User: The target is the TGS domain-containing protein from a Thermoplasmatales archaeon.

Target sequence: MKIQVKTLPENTIKEYSIQKSSTIEKLFKQMKLKPDAVIALRNNQPIPLTETLQENEEITIIKIASGG

Starting nanobody: QVQLVESGGGLVQAGDSLRLSCAASGRTFGSHFMGWFRQALGKEREFVAVINWSSGSAYYTDSVKGRFTISRDNAKNTVYLQMNSLKPEDTAVYYCARIVYYYDPYTGSATQITYWGQGTQVTVSS

Co-folded model of the target and the binder:
Amino acid sequence: MKIQVKTLPENTIKEYSIQKSSTIEKLFKQMKLKPDAVIALRNNQPIPLTETLQENEEITIIKIASGG
Amino acid sequence: QVQLVESGGGLVQAGDSLRLSCAASGRTFGSHFMGWFRQALGKEREFVAVINWSSGSAYYTDSVKGRFTISRDNAKNTVYLQMNSLKPEDTAVYYCARIVYYYDPYTGSATQITYWGQGTQVTVSS
């Protein structure tokens, strides 16, 4: 399945291919993102890492530095 | 248990300032974020600002950049939202959120859980 990932603050959108029924946590692992440094939003709402991704949806990831 | 109590809302005129506070009770282990979301009448709740609790780094939605500032006081377990140059479009119920990172050693998985406050009304009249 394919999803669109918007990354902030860079404001870029990239397409990712993932296995069907993948969770946000699996997406983070594929992107090599640490869950304590990012927030995932769907429709401007934070979503748990256990949430299952949907075909062709857009997920927004806000990257917030954990240290200077 | 994590409980969040917002305060500081009210009725103000366009151009005025308000400062919202959100006191968090209860302990969490590990990293977390705190932030503000808002919901205007008849609309979906939307993201406003978030701060990484440990680093103090913040991110803002475009419509509030330059007018709103999020900050935290570690000793009081409190996050603040300083809202300057308020507009009628800022009228909404403002919700405090605490987004807590958890690692589950039994599953080897990480998760984030969001805790919400009850909300505080901000009304900006022209």

Expert: Every structure and outcome here comes from prediction, with no binding measured.

User: The first trial combines F33Q and Q112R, numbered sequentially along the nanobody. In CDR1, Phe33 packs against target Asp36, Ala37, Ile39 and Ile64. In CDR3, Gln112 hydrogen-bonds to the backbone of target Pro35 and Val38 and touches Leu49. Verdict?

Expert: Predicted to be detrimental, with no reliable pose. Lost aromatic packing or crowding by arginine could be responsible. The start remains the incumbent.

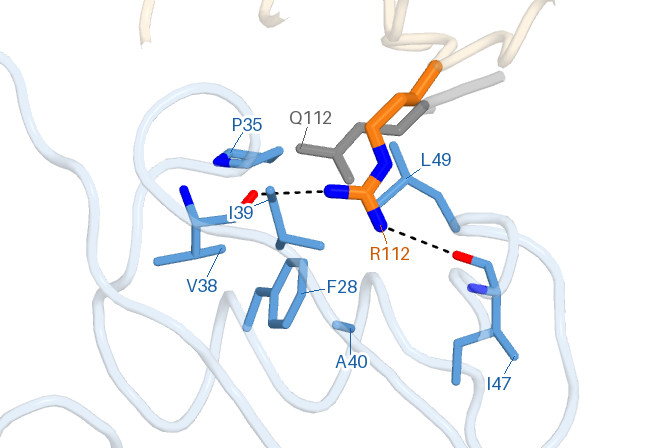
Q112R near target Pro35, Val38 and Leu49, with the old side chain gray, the new orange and target residues blue. Here and below, any dashes link polar atoms that lie close in one sampled model; only those that persist from model to model count as bonds in the text.

User: Would Y101K with S109G make the binder better? In CDR3, Tyr101 rests on target Pro35 and Asp36, while Ser109 grazes Glu25.

Expert: Probably not; it looks worse, and its placement is uncertain. Lysine may miss the ring's packing on proline, or glycine may loosen the loop.

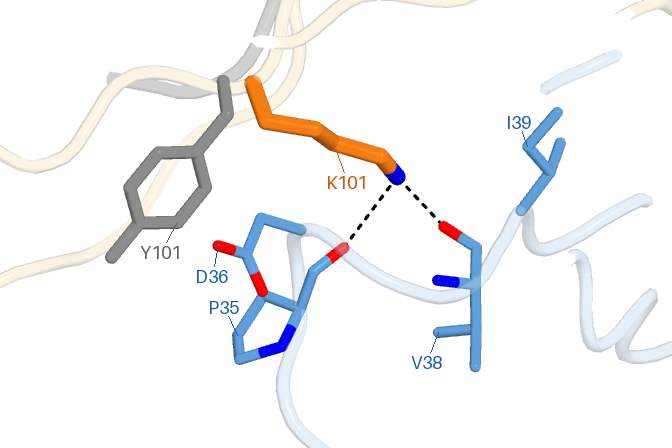
Y101K beside target Pro35 and Asp36.

User: Thr114 in CDR3 packs against target Pro46. True or false: T114R would favor binding.

Expert: False; it is predicted to disfavor binding, and no clear pose emerges. A long, charged side chain probably fits this spot less well than compact threonine.

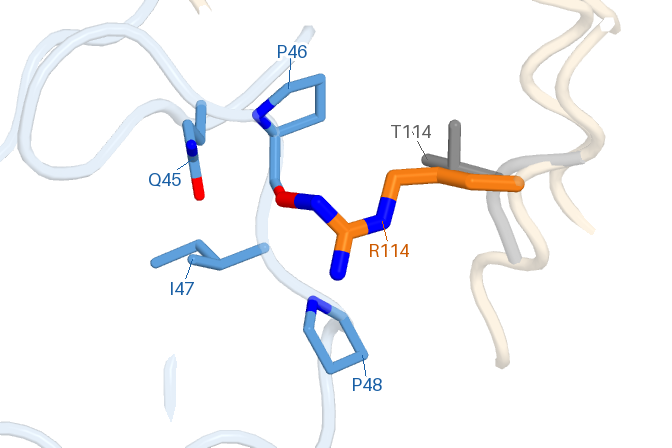
T114R near target Pro46 and Ile47.

User: Ser31 in CDR1 has no stable contact, while Val50 in CDR2 lies against target Ile39 and Ile64. Verdict on S31D with V50S?

Expert: Detrimental in the prediction, with no dependable pose. Serine plausibly leaves the isoleucines without a nonpolar partner, though the added charge could also matter.

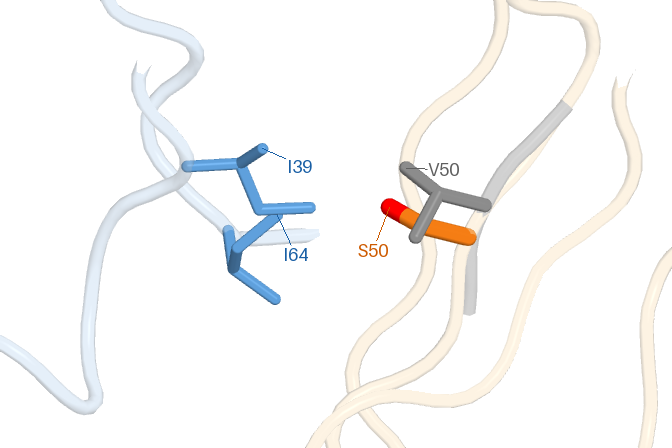
V50S facing target Ile39 and Ile64.

User: Neither Phe29 nor His32 in CDR1 steadily touches the target. Would F29D with H32Y help?

Expert: Probably not; it looks unchanged. Neither replacement makes a lasting contact either, so the start stays.

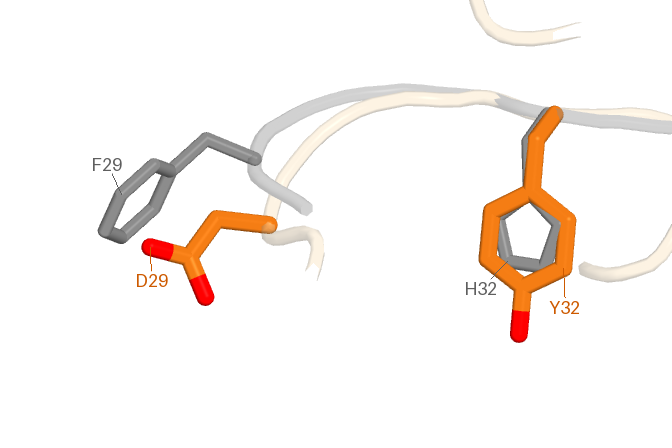
H32Y and F29D, with no target residue close enough to draw.

User: Ser57 in CDR2 brushes target Ile64 and Ala65. True or false: S57P would favor binding.

Expert: False; predicted binding is about the same. Proline brushes only Ile64, and this peripheral site seems to tolerate its rigidity. It is not kept.

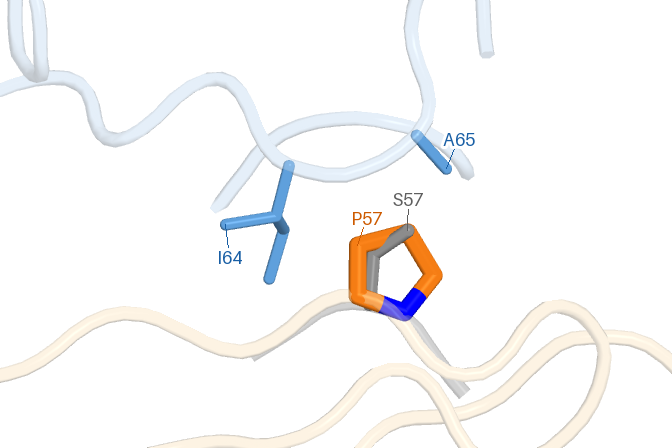
S57P near target Ile64 and Ala65.

User: Next come V50M and Q112S. Val50 covers target Ile39 and Ile64; Gln112 bonds to the Pro35 and Val38 backbone and touches Leu49. Verdict?

Expert: Predicted to be beneficial, making this the incumbent. Met50 keeps both isoleucine contacts, while Ser112 packs on Leu49 and hydrogen-bonds to its backbone. Binder Phe37 gains target Leu41, and binder Asn52 gains hydrogen bonds to the Asp36 and Ile64 backbone. A longer nonpolar side chain and a shorter polar one may seat the binder better, but their contributions cannot be separated.

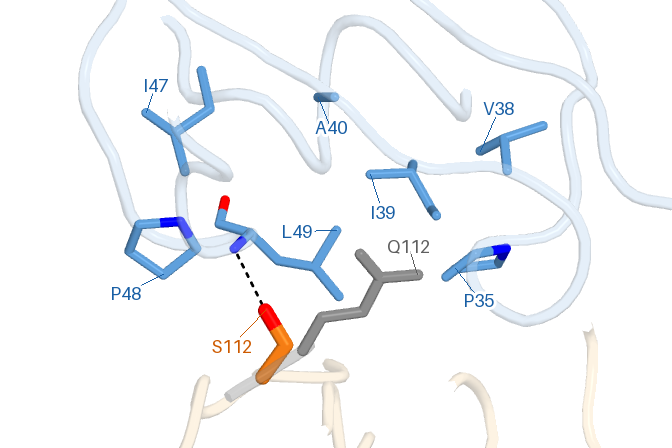
Q112S near target Pro35, Val38 and Leu49.

User: Phe33 now spans target Asp36 through Ile39, plus Ile64, and Ser109 still grazes Glu25. Would F33G with S109R improve things?

Expert: Probably not; it looks far worse, without a trustworthy pose. Glycine offers no side chain to replace the ring, though arginine may share the blame.

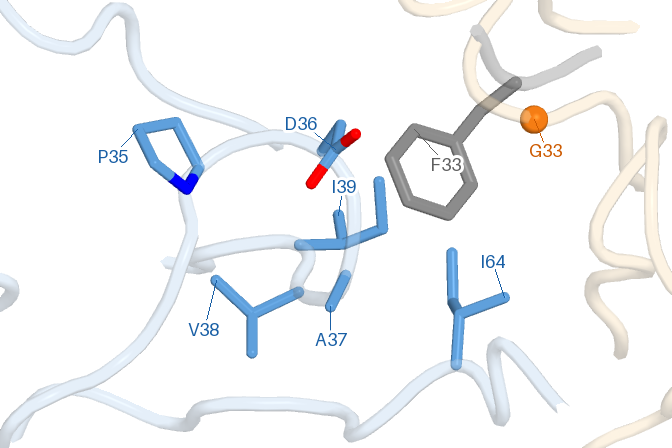
F33G beside target Asp36, Ile39 and Ile64.

User: Ser112 packs on target Leu49 and bonds to its backbone. True or false: S112Y would favor binding.

Expert: False; it is predicted to disfavor binding strongly, and the pose becomes uncertain. Tyrosine is probably too bulky to put its hydroxyl where serine's sits.

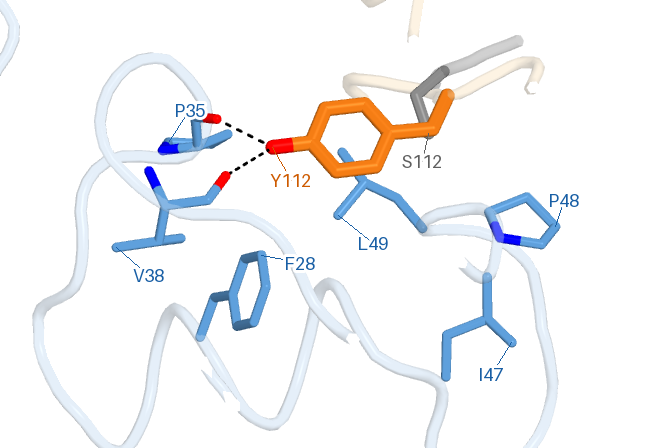
S112Y near target Pro48 and Leu49.

User: In CDR2, Asn52 bonds to the backbone of target Asp36 and Ile64 and packs on Ile64, which Ala58 just skims. Verdict on N52Y with A58I?

Expert: Highly detrimental in the prediction, with no settled pose. Losing the amide's hydrogen bonds is a plausible cause, but this pair does not isolate it.

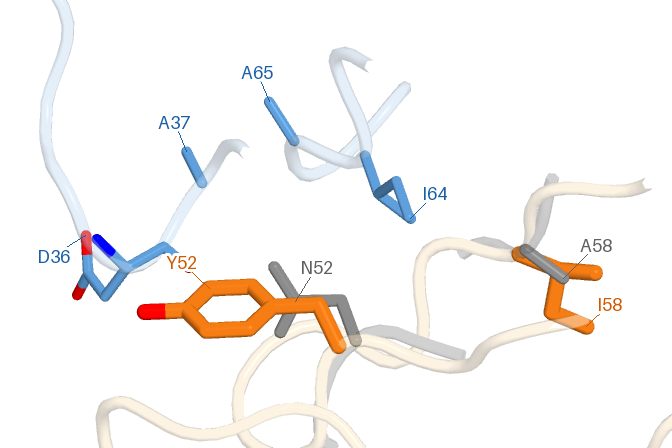
N52Y and A58I laid onto the earlier design's pose, near target Asp36 and Ile64.

User: Would S31L with F33N make the binder better? Ser31 lacks a steady partner, and Phe33 covers target Asp36 through Ile39, plus Ile64.

Expert: Probably, yes, and it becomes the incumbent. Leu31 packs against Asp36, and Asn33 hydrogen-bonds to that residue's backbone. Binder Tyr103 gains packing on Pro35 and a hydrogen bond to Asp36. Binder Asn52 loses its bond to Ile64, while binder Ser55 and Ile99 lose Ser66 and Ile39, respectively. A closer hold around Asp36 may outweigh those losses.

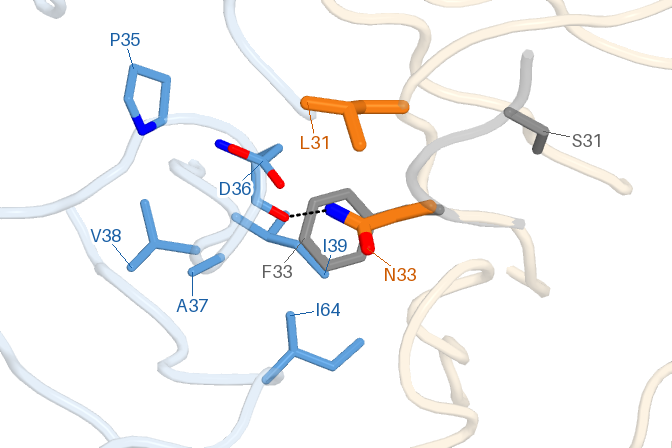
F33N and S31L around target Pro35 and Asp36.

User: Phe29 has no stable contact, and Ala58 skims target Ile64. True or false: F29D with A58I would favor binding.

Expert: False; predicted binding hardly moves, so neither is kept. Asp29 finds no partner, Ile58 still only skims Ile64, and binder Arg45 loses its backbone hydrogen bond to target Gln45.

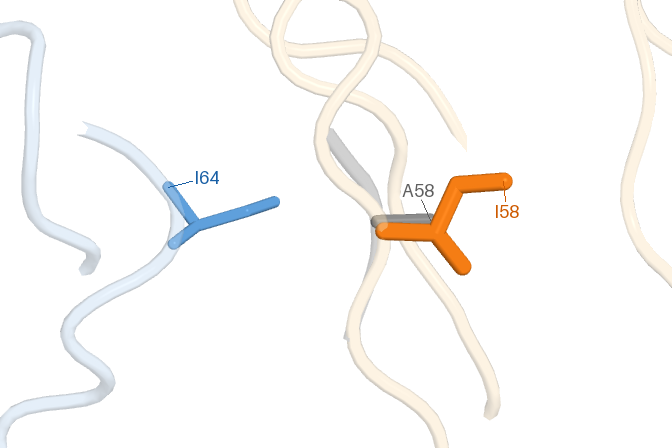
A58I beside target Ile64.

User: Asn52 now bonds to the target's Asp36 backbone and packs on Ile64 and Ala65. Verdict on N52Y alone?

Expert: Predicted to be severely detrimental, with no reliable pose. This mutation is damaging by itself, probably because a large ring cannot reproduce the small amide's fit against the backbone.

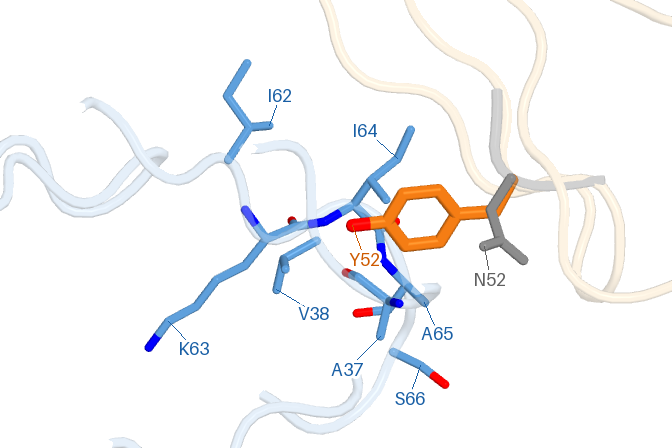
N52Y laid onto the earlier design's pose, near target Ile64 and Ala65.

User: Phe29 still has no steady target contact. Would F29D alone help?

Expert: Probably, yes; this is the new incumbent. Asp29 has no steady contact either, so contacts do not explain the gain. Its earlier pairing with A58I looked neutral on the same background, suggesting that isoleucine offsets the benefit.

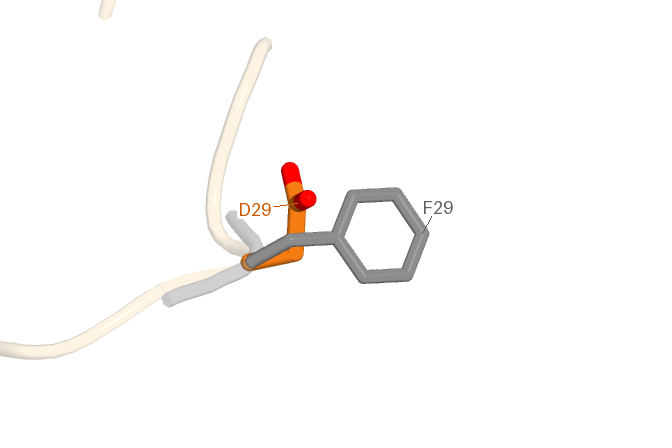
F29D, with no target residue close enough to draw.

User: Asn33 bonds to the backbone of target Asp36. True or false: the reversion N33F would favor binding.

Expert: False; it is predicted to disfavor binding greatly. Phe33 again covers Asp36 through Ile39 and Ile64, and binder Asn52, Tyr59 and Ile99 gain contacts with those isoleucines. But the hydrogen bond from position 33 disappears, and binder Asn52, Tyr101 and Ala110 lose their packing on Ala65, Asp36 and Pro35, respectively. Asparagine stays, its specific bond apparently worth more here than broad packing.

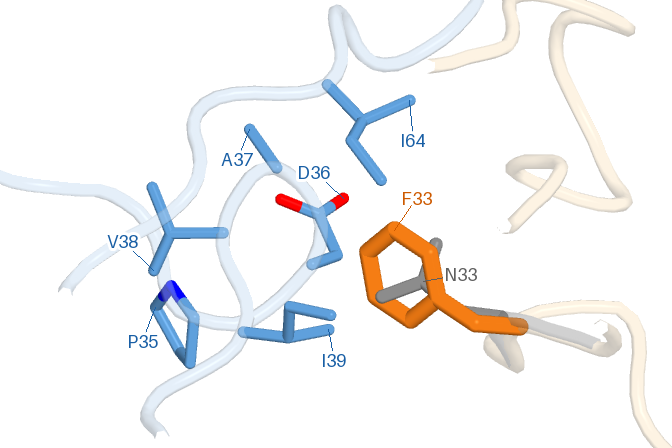
N33F beside target Asp36, Ile39 and Ile64.

User: Ser112 still touches target Leu49 and bonds to its backbone. Verdict on S112K?

Expert: Strongly detrimental in the prediction, leaving the placement uncertain. Like tyrosine, lysine is probably too long to mimic serine's close hydrogen bond.

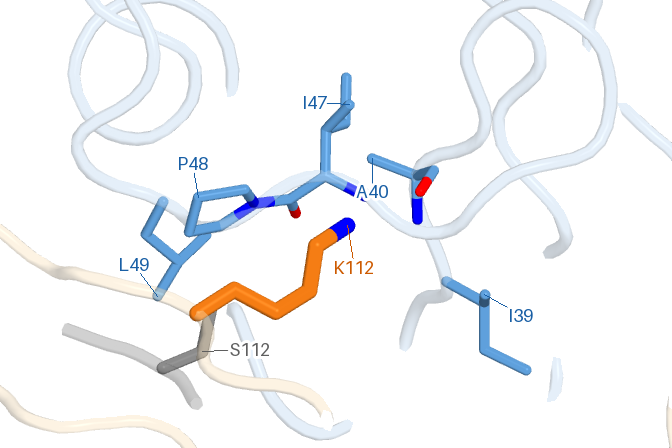
S112K laid onto the earlier design's pose, near target Ile47 and Leu49.

User: Which design is best overall?

Expert: The one carrying F29D, S31L, F33N, V50M and Q112S. It is predicted to bind far better than the start, with a confidently modelled interface.

Final sequence: QVQLVESGGGLVQAGDSLRLSCAASGRTDGLHNMGWFRQALGKEREFVAMINWSSGSAYYTDSVKGRFTISRDNAKNTVYLQMNSLKPEDTAVYYCARIVYYYDPYTGSATSITYWGQGTQVTVSS

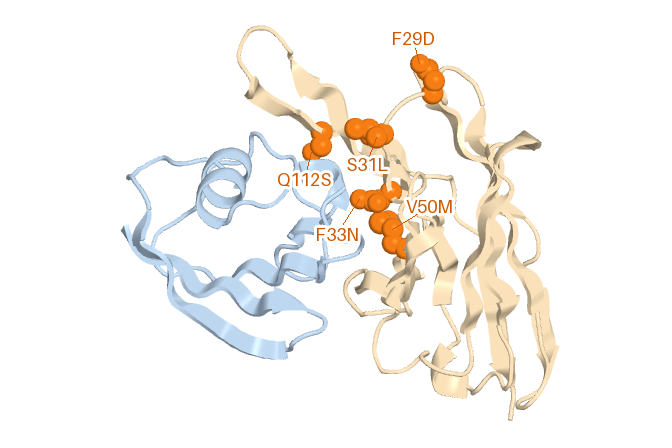
The final complex, with the target pale blue, the binder pale orange and side chains that differ from the start as orange spheres.

User: What does this target want from a binder?

Expert: The predictions favor small polar side chains that reach its backbone: binder Asn33 and Asn52 at target Asp36, and binder Ser112 at target Leu49.

Around those bonds, they favor mostly nonpolar packing. Binder Met50 covers Ile39 and Ile64, Tyr101 lies on Pro35 and Asp36, Leu31 touches Asp36, and Thr114 rests on Pro46. Binder Phe37, Phe47, Tyr59 and Trp116 add aromatic contacts across target Leu8, Pro9, Leu41, Pro46 and Ile62, though no trial varies them. Binder Asp29 is favored without a direct contact.

They argue against tyrosine at binder position 52, tyrosine or lysine at 112, arginine at 114, and restoring phenylalanine at 33. Serine at 50, lysine at 101 and glycine at 33 also look risky, but appear only alongside other mutations.